The starting design, a 123-residue nanobody, sat against the protein with UniProt accession O13800 through CDR2, the adjoining framework and CDR3.

Target: MNQVTQFSGNSANLMLYWILKSYYSRFDRIMWIDTLGTFNPAALPLPCLEKTMLVRSFDAQGLKDAVDELESNLKSSEDQAYALCIDSFSNPIGLLMAQGNISFAHAFMMTLGRKCRILTRKFRLAVYLSTSLVYIKQLHLSKPALGNSWPFCLDHSYILEDQQHNKCLVHCNQSRKDLLGCSQLFLLLKGSFTHEYLTIDFYNGTPVSVSSKLHVSPSLYHSSTLNSPS

Starting nanobody: DVQLVESGGGLVQPGGSLRLSCAASGRTFSSYAVGWFRQAPGKEREFIGAISGSGGSTYYAVSEKGRFTISRDNSKNTLYLQMNSLRPEDTAVYYCAAGRYTSAYTESEYDYWGQGTLVTVSS

Structure prediction before any mutation:
Amino acid sequence: MNQVTQFSGNSANLMLYWILKSYYSRFDRIMWIDTLGTFNPAALPLPCLEKTMLVRSFDAQGLKDAVDELESNLKSSEDQAYALCIDSFSNPIGLLMAQGNISFAHAFMMTLGRKCRILTRKFRLAVYLSTSLVYIKQLHLSKPALGNSWPFCLDHSYILEDQQHNKCLVHCNQSRKDLLGCSQLFLLLKGSFTHEYLTIDFYNGTPVSVSSKLHVSPSLYHSSTLNSPS
Amino acid sequence: DVQLVESGGGLVQPGGSLRLSCAASGRTFSSYAVGWFRQAPGKEREFIGAISGSGGSTYYAVSEKGRFTISRDNSKNTLYLQMNSLRPEDTAVYYCAAGRYTSAYTESEYDYWGQGTLVTVSS
Repeated sequence: MNQVTQFSGNSANLMLYWILKSYYSRFDRIMWIDTLGTFNPAALPLPCLEKTMLVRSFDAQGLKDAVDELESNLKSSEDQAYALCIDSFSNPIGLLMAQGNISFAHAFMMTLGRKCRILTRKFRLAVYLSTSLVYIKQLHLSKPALGNSWPFCLDHSYILEDQQHNKCLVHCNQSRKDLLGCSQLFLLLKGSFTHEYLTIDFYNGTPVSVSSKLHVSPSLYHSSTLNSPS
Repeated sequence: DVQLVESGGGLVQPGGSLRLSCAASGRTFSSYAVGWFRQAPGKEREFIGAISGSGGSTYYAVSEKGRFTISRDNSKNTLYLQMNSLRPEDTAVYYCAAGRYTSAYTESEYDYWGQGTLVTVSS
């Protein structure tokens, strides 16, 4: 709650469904912004769907309009707990960048990200968003999209790495909590996560349990820039 | 008095598709959110979805599970509702509404209403 949390990777949208399935009873209202047209209502329980407003926004302006609408709803709903899920945040920004004006696209992105963060501080709002990974050929690693300034809009960032045997490793890439380098192993069965262990409370962004059967070393991602020994 | 007129209703078989139109007249509705509601016999009117004044976002109650698509043509002042995979449960009077807010939650935020168009889904 009161935080902006990012999930990056091919399975990031499945993590958003898992979060809602796990925590929907803690929210009074849910807004799901679908920028890809891929929202799957079968992934969520009916009581969760009944609280959920689906917003389809296929460009950057549509994404901004949806966040402005959320702000209006927050102002009129004084004590309600909200979740905002954005799947995917990176797609409409990437399309805006592809139009050729990178400086404008970057400023638009940063303005929108700062707004989301400010809203989480002013209201009872949790923001969960998905982004793609970008492969950096020179380093043989992937890192979250949207460049080096984007993380300043986030409280937490997690990288999802698909594993063999229908598993997905969720690695903490950035946290304002004492979670950096912590990891959770999820079982990805039939396009849905089931947890083996919950060591992070994604509602509060704090450790729920200190026990974990898997503590993945930073070298699993081989991301020297993200796991610098400094 | 009503500046919103729905059309395109009628009888359709289960599994079929139908496209409803809502023609707006009077002042420019590019600054207004426009939405679709329906009322089945013996039930309360329910929100289907809306589109923002800019047209950049569409809002849906998730009960349709993605079968319906809302679009807007500001050059024609027309709102559309594309309905696919229709079921007998979709039988209702369909209303178009316009308001100053893009709220998806309450009828009271919509100031202008059409008279409705009947959709019947029956074999």

Numbering is sequential along each chain, and residues belong to the nanobody unless labelled as the target's. Thr58 and Tyr60 paired backbone to backbone with target strand residues Arg56 and Leu54. Val62 lay in a largely hydrophobic patch, while CDR3 gathered around target Met53 and Glu69. All structures and binding effects were predictions from modelled interfaces, not measurements.

Mutant p.Thr106Phe was predicted to be strongly affinity-lowering. Thr106, in CDR3, had made no stable contact, and the mutant could not be placed reliably on the target, leaving no contacts to explain the loss. The starting design remained the baseline.

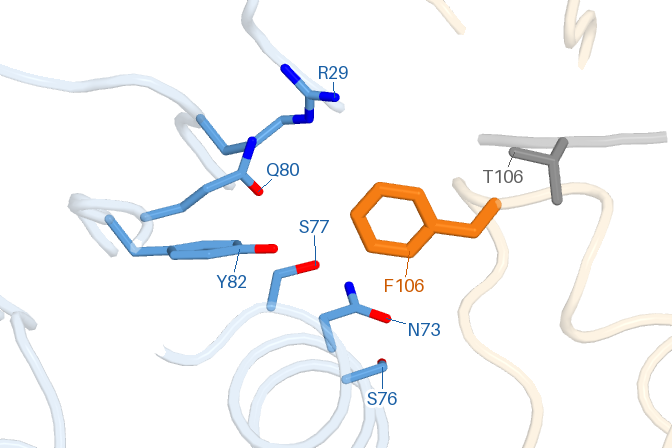
Mutation p.Thr106Phe (old side chain gray, new orange) near target Asn73, Ser76 and Ser77 (blue). In every panel, a dashed line is a polar contact in that particular model; only those that persist from model to model count as bonds in the text.

Given p.Thr58Glu/p.Ser103Arg, predicted binding rose. In CDR2, Glu58 kept the backbone bond to target Arg56 and added packing against target Phe58, whose backbone now bonded to Gly56. In CDR3, Arg103 replaced a backbone hydrogen bond to target Glu69 with packing. Longer backbone pairing may have helped, but neither mutation was tested alone. Both were carried forward.

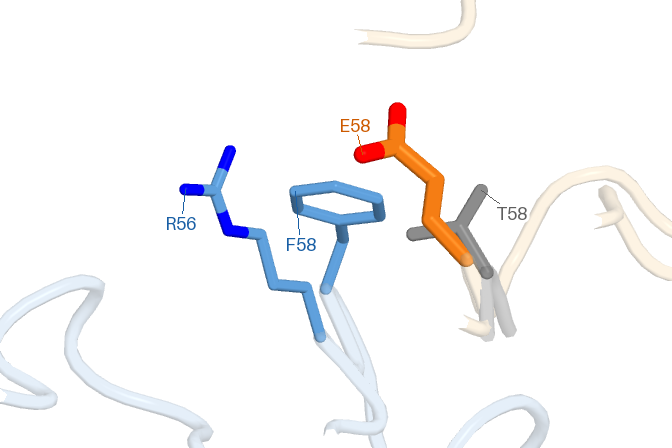
Mutation p.Thr58Glu with target Arg56 and Phe58.

The prediction for p.Ala104Tyr/p.Tyr105Leu amounted to a neutral change. Tyr104 added packing against target Glu69, while Leu105 kept target Met53, lost target Asn73 and bonded through its backbone to target Glu69. These CDR3 gains and losses may have cancelled, and the baseline stood.

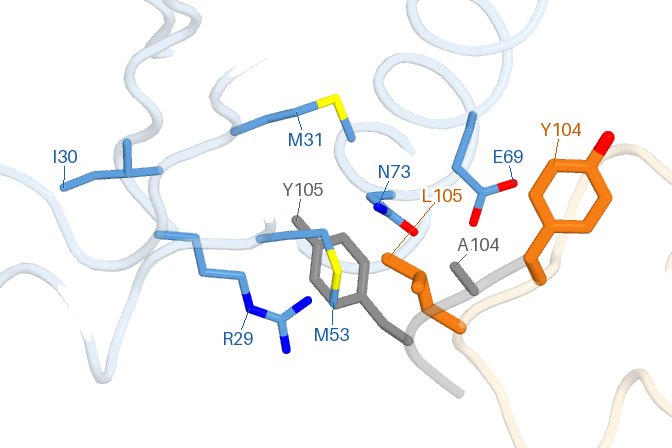
Mutations p.Ala104Tyr/p.Tyr105Leu with target Met53, Glu69 and Asn73.

Placed in the baseline, p.Gly56Ser/p.Val62Leu/p.Thr106Phe shifted modelled binding very favorably. Ser56 added a hydrogen bond to target Asp59. Framework Leu62 nestled against target Phe39, Leu49, Thr52 and Leu54 and gained a backbone bond to that threonine, suggesting that the longer aliphatic side chain fitted better. Phe106, previously damaging alone, only grazed target Asn73 and Ser76. All three were retained, their separate contributions unresolved.

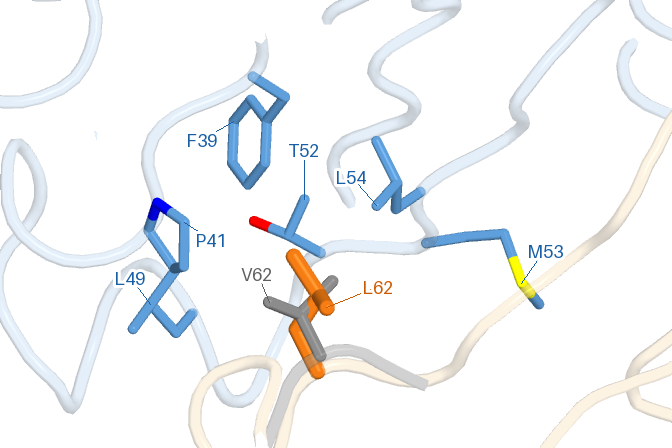
Mutation p.Val62Leu with target Phe39, Leu49, Thr52 and Leu54.

Given p.Ser56Asn/p.Ser57Thr/p.Tyr105Met, binding was expected to be essentially unaltered. Asn56 preserved both of serine's hydrogen bonds, and Thr57 bonded to the backbone of target Gly62. Met105 kept target Met53 but lost tyrosine's contacts with target Arg29 and Asn73. The mutant was set aside.

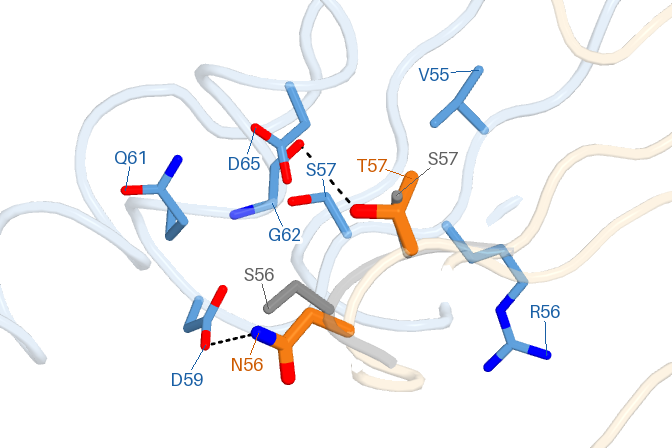
Mutations p.Ser56Asn/p.Ser57Thr with target Ser57, Asp59 and Gly62.

With p.Ser56Asn/p.Leu62Val/p.Ala104Leu in place, predicted engagement was worse than for the baseline, which was kept. Asn56 touched target Asp59 without serine's hydrogen bond, and Leu104 maintained the backbone bond to target Glu69. Val62 still reached the hydrophobic patch but may have filled it less well.

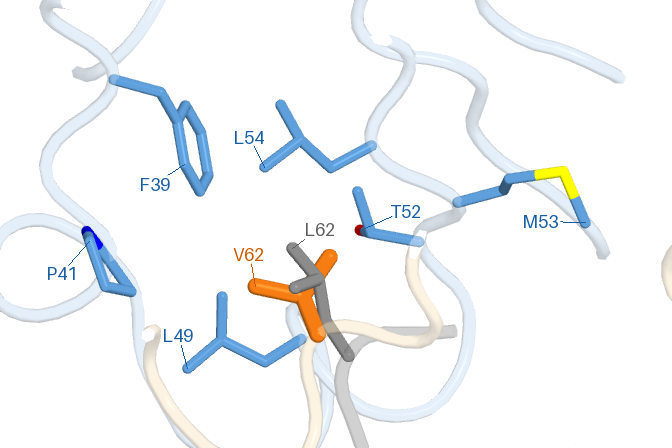
Mutation p.Leu62Val with target Phe39, Leu49 and Leu54.

Mutant p.Ser57Thr/p.Leu62Val was computed to be strongly affinity-lowering and was discarded. Thr57 only brushed the target, and Val62 lost target Phe39. Ser56 also lost its bond to target Asp59, and Glu58 its packing against target Phe58. A second setback involving valine suggested a preference for leucine, although that reversal was never isolated.

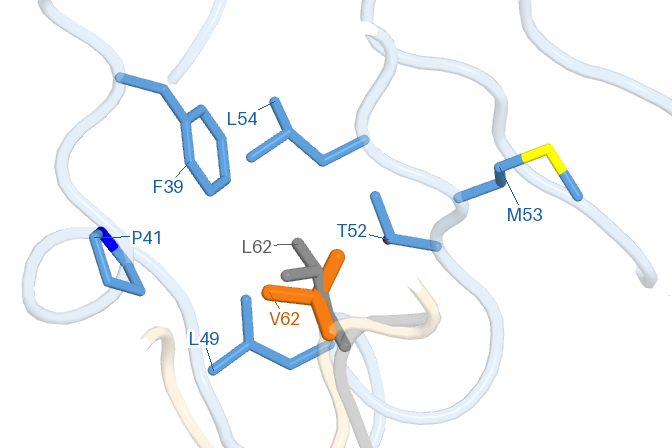
Mutation p.Leu62Val with target Phe39, Thr52 and Met53.

Given p.Ser52Thr/p.Ser57Thr/p.Ala104Leu, predicted binding stayed level. CDR2 position 52 made no persistent contact with either side chain. Thr57 gained a hydrogen bond to target Ser57, and Leu104 leaned on target Glu69, perhaps offsetting the loss of both Ser56 hydrogen bonds. The baseline was unchanged.

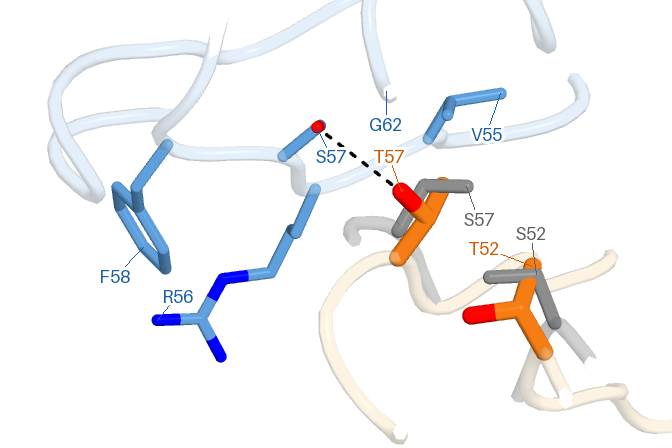
Mutations p.Ser52Thr/p.Ser57Thr with target Val55, Ser57 and Gly62.

For p.Ser57Thr/p.Tyr105Thr, the prediction was a slight improvement. Thr57 exchanged packing against target Ser57 for a hydrogen bond to the backbone of target Gly62. Thr105 gave up target Arg29 and Asn73 but kept target Met53, and bonded to target Glu69 through both backbone and side chain. A small hydroxyl donor plausibly suited that carboxylate, though the gain belonged to the pair. Both entered the baseline.

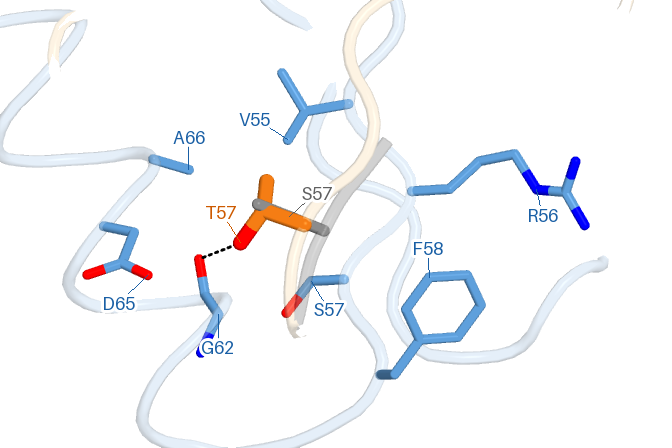
Mutation p.Ser57Thr with target Val55, Ser57 and Gly62.

Added to this baseline, p.Ala104Leu shifted modelled binding slightly in its favor and was retained. Alanine and leucine made the same backbone hydrogen bond to target Glu69, so the contacts did not explain the gain.

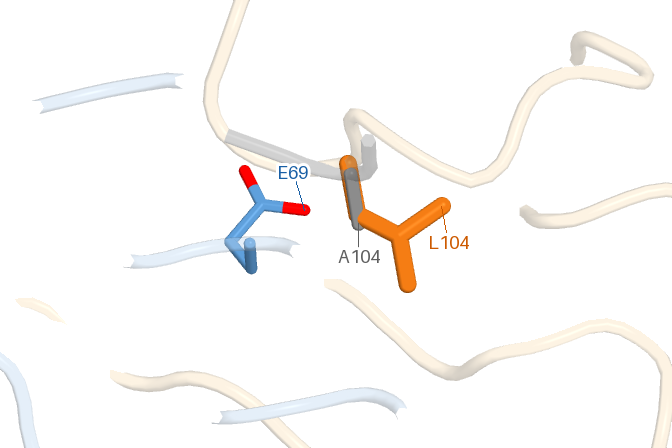
Mutation p.Ala104Leu with target Glu69.

Given p.Ser56Asn alone, expected binding was about the same. Ser56 only skimmed the target in this baseline, whereas Asn56 formed hydrogen bonds to target Ser57 and Asp59. Such polar bonds may do little more than replace bonds to water. Serine was kept.

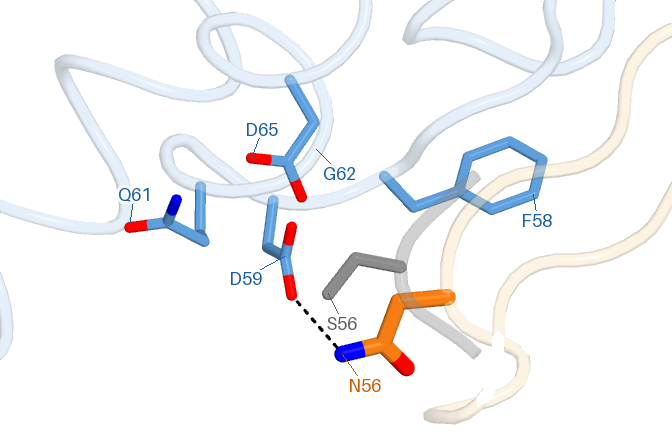
Mutation p.Ser56Asn with target Phe58 and Asp59.

With p.Ser54Arg/p.Ser56Asn/p.Thr105Met in place, the target was predicted to be engaged about as well as by the baseline. CDR2 position 54 had no lasting contact before or after, and Asn56 bonded to target Asp59. Met105, lacking a hydroxyl, lost the side-chain bond to target Glu69 but reached target Asn73. None was adopted.

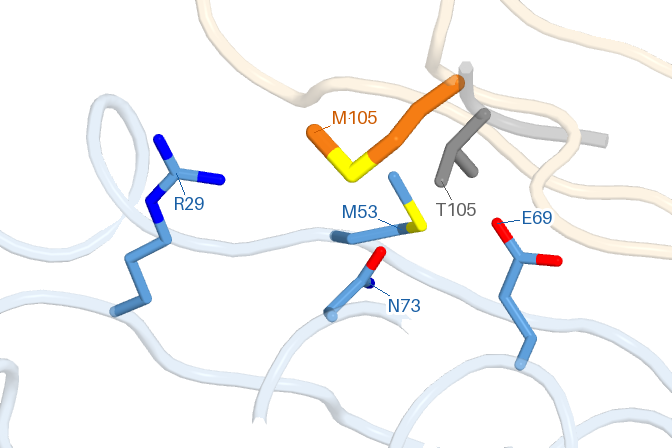
Mutation p.Thr105Met with target Met53, Glu69 and Asn73.

Mutant p.Glu58Gln was predicted to be affinity-lowering. Glu58 formed a salt bridge with target Arg56 in this baseline, whereas the similarly sized but neutral glutamine kept only the backbone bond. This implicated the negative charge, although Thr105 also lost its packing and side-chain bond to target Glu69. Glutamate stayed.

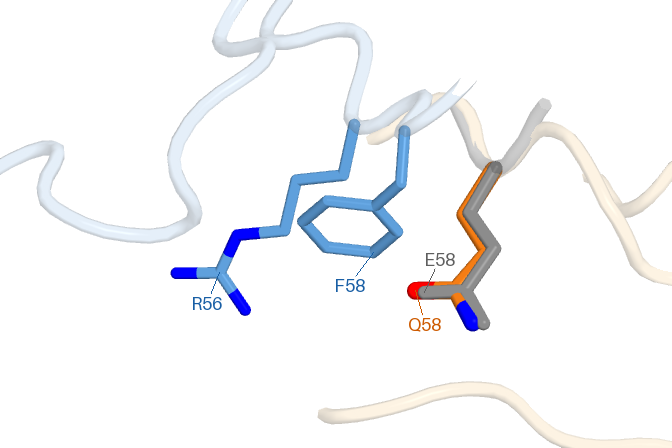
Mutation p.Glu58Gln with target Arg56 and Phe58.

Given p.Tyr59Phe, computed binding held level. The CDR2 ring still lay against target Val55 and Glu69 and also met target Met53 and Ala66, suggesting that the hydroxyl was dispensable. Tyrosine remained in the baseline.

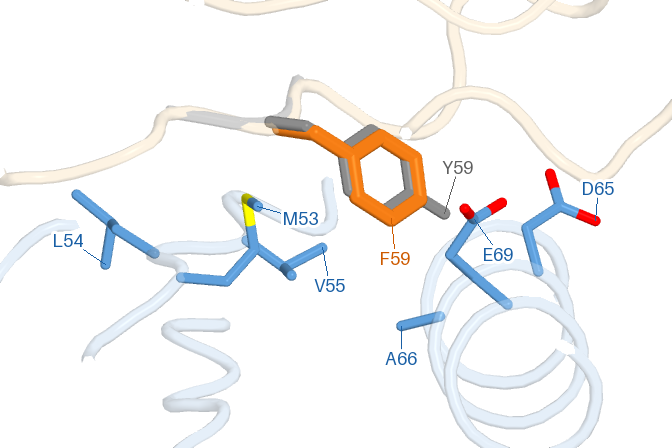
Mutation p.Tyr59Phe with target Met53, Val55, Ala66 and Glu69.

For p.Tyr101Gly, the predicted result was an improvement, and the mutation was kept. Neither residue held a steady contact with the target, so the interface offered no direct explanation. Glycine may have let CDR3 settle more comfortably.

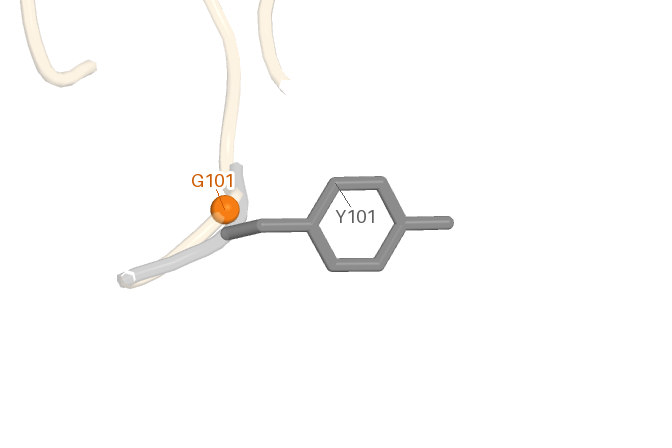
Mutation p.Tyr101Gly, with no target residue close enough to draw.

The best design overall carried p.Gly56Ser/p.Ser57Thr/p.Thr58Glu/p.Val62Leu/p.Tyr101Gly/p.Ser103Arg/p.Ala104Leu/p.Tyr105Thr/p.Thr106Phe. It was predicted to bind far better than the starting design, with a confidently modelled interface.

Final nanobody: DVQLVESGGGLVQPGGSLRLSCAASGRTFSSYAVGWFRQAPGKEREFIGAISGSGSTEYYALSEKGRFTISRDNSKNTLYLQMNSLRPEDTAVYYCAAGRGTRLTFESEYDYWGQGTLVTVSS

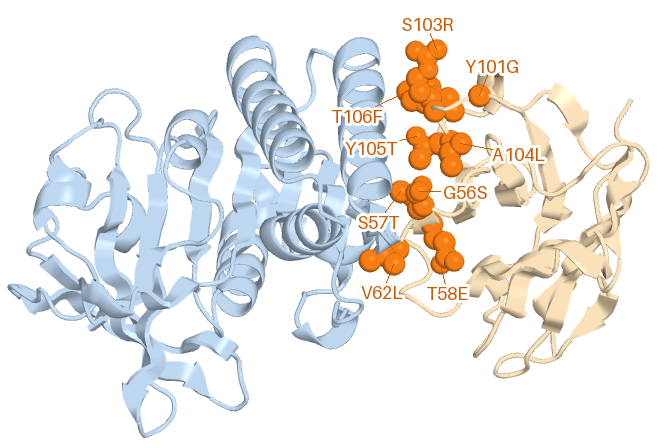
The final complex, with the target pale blue, the nanobody pale orange and side chains differing from the start as orange spheres.

Taken together, the predictions favored a binder whose backbone at positions 56, 58, 60 and 62 paired with target Phe58, Arg56, Leu54 and Thr52, respectively. Along that stretch, they favored an acidic residue at 58 near target Arg56, although the salt bridge was absent from the final model, and apparently leucine at 62 against target Phe39, Leu49 and Leu54. Serine or asparagine served at 56, and tyrosine or phenylalanine at 59.

In CDR3, the favored arrangement hydrogen-bonded to target Glu69 through positions 104 and 105 and covered target Met53, with threonine at 105 doing both. Glycine was preferred to tyrosine at 101, and leucine slightly to alanine at 104, without a clear contact basis. The changes to avoid were neutralizing Glu58 and, probably, shortening Leu62 to valine. Phe106 depended on context: it was strongly unfavorable alone in the starting design, yet rested against target Ser72, Asn73 and Ser76 in the final one.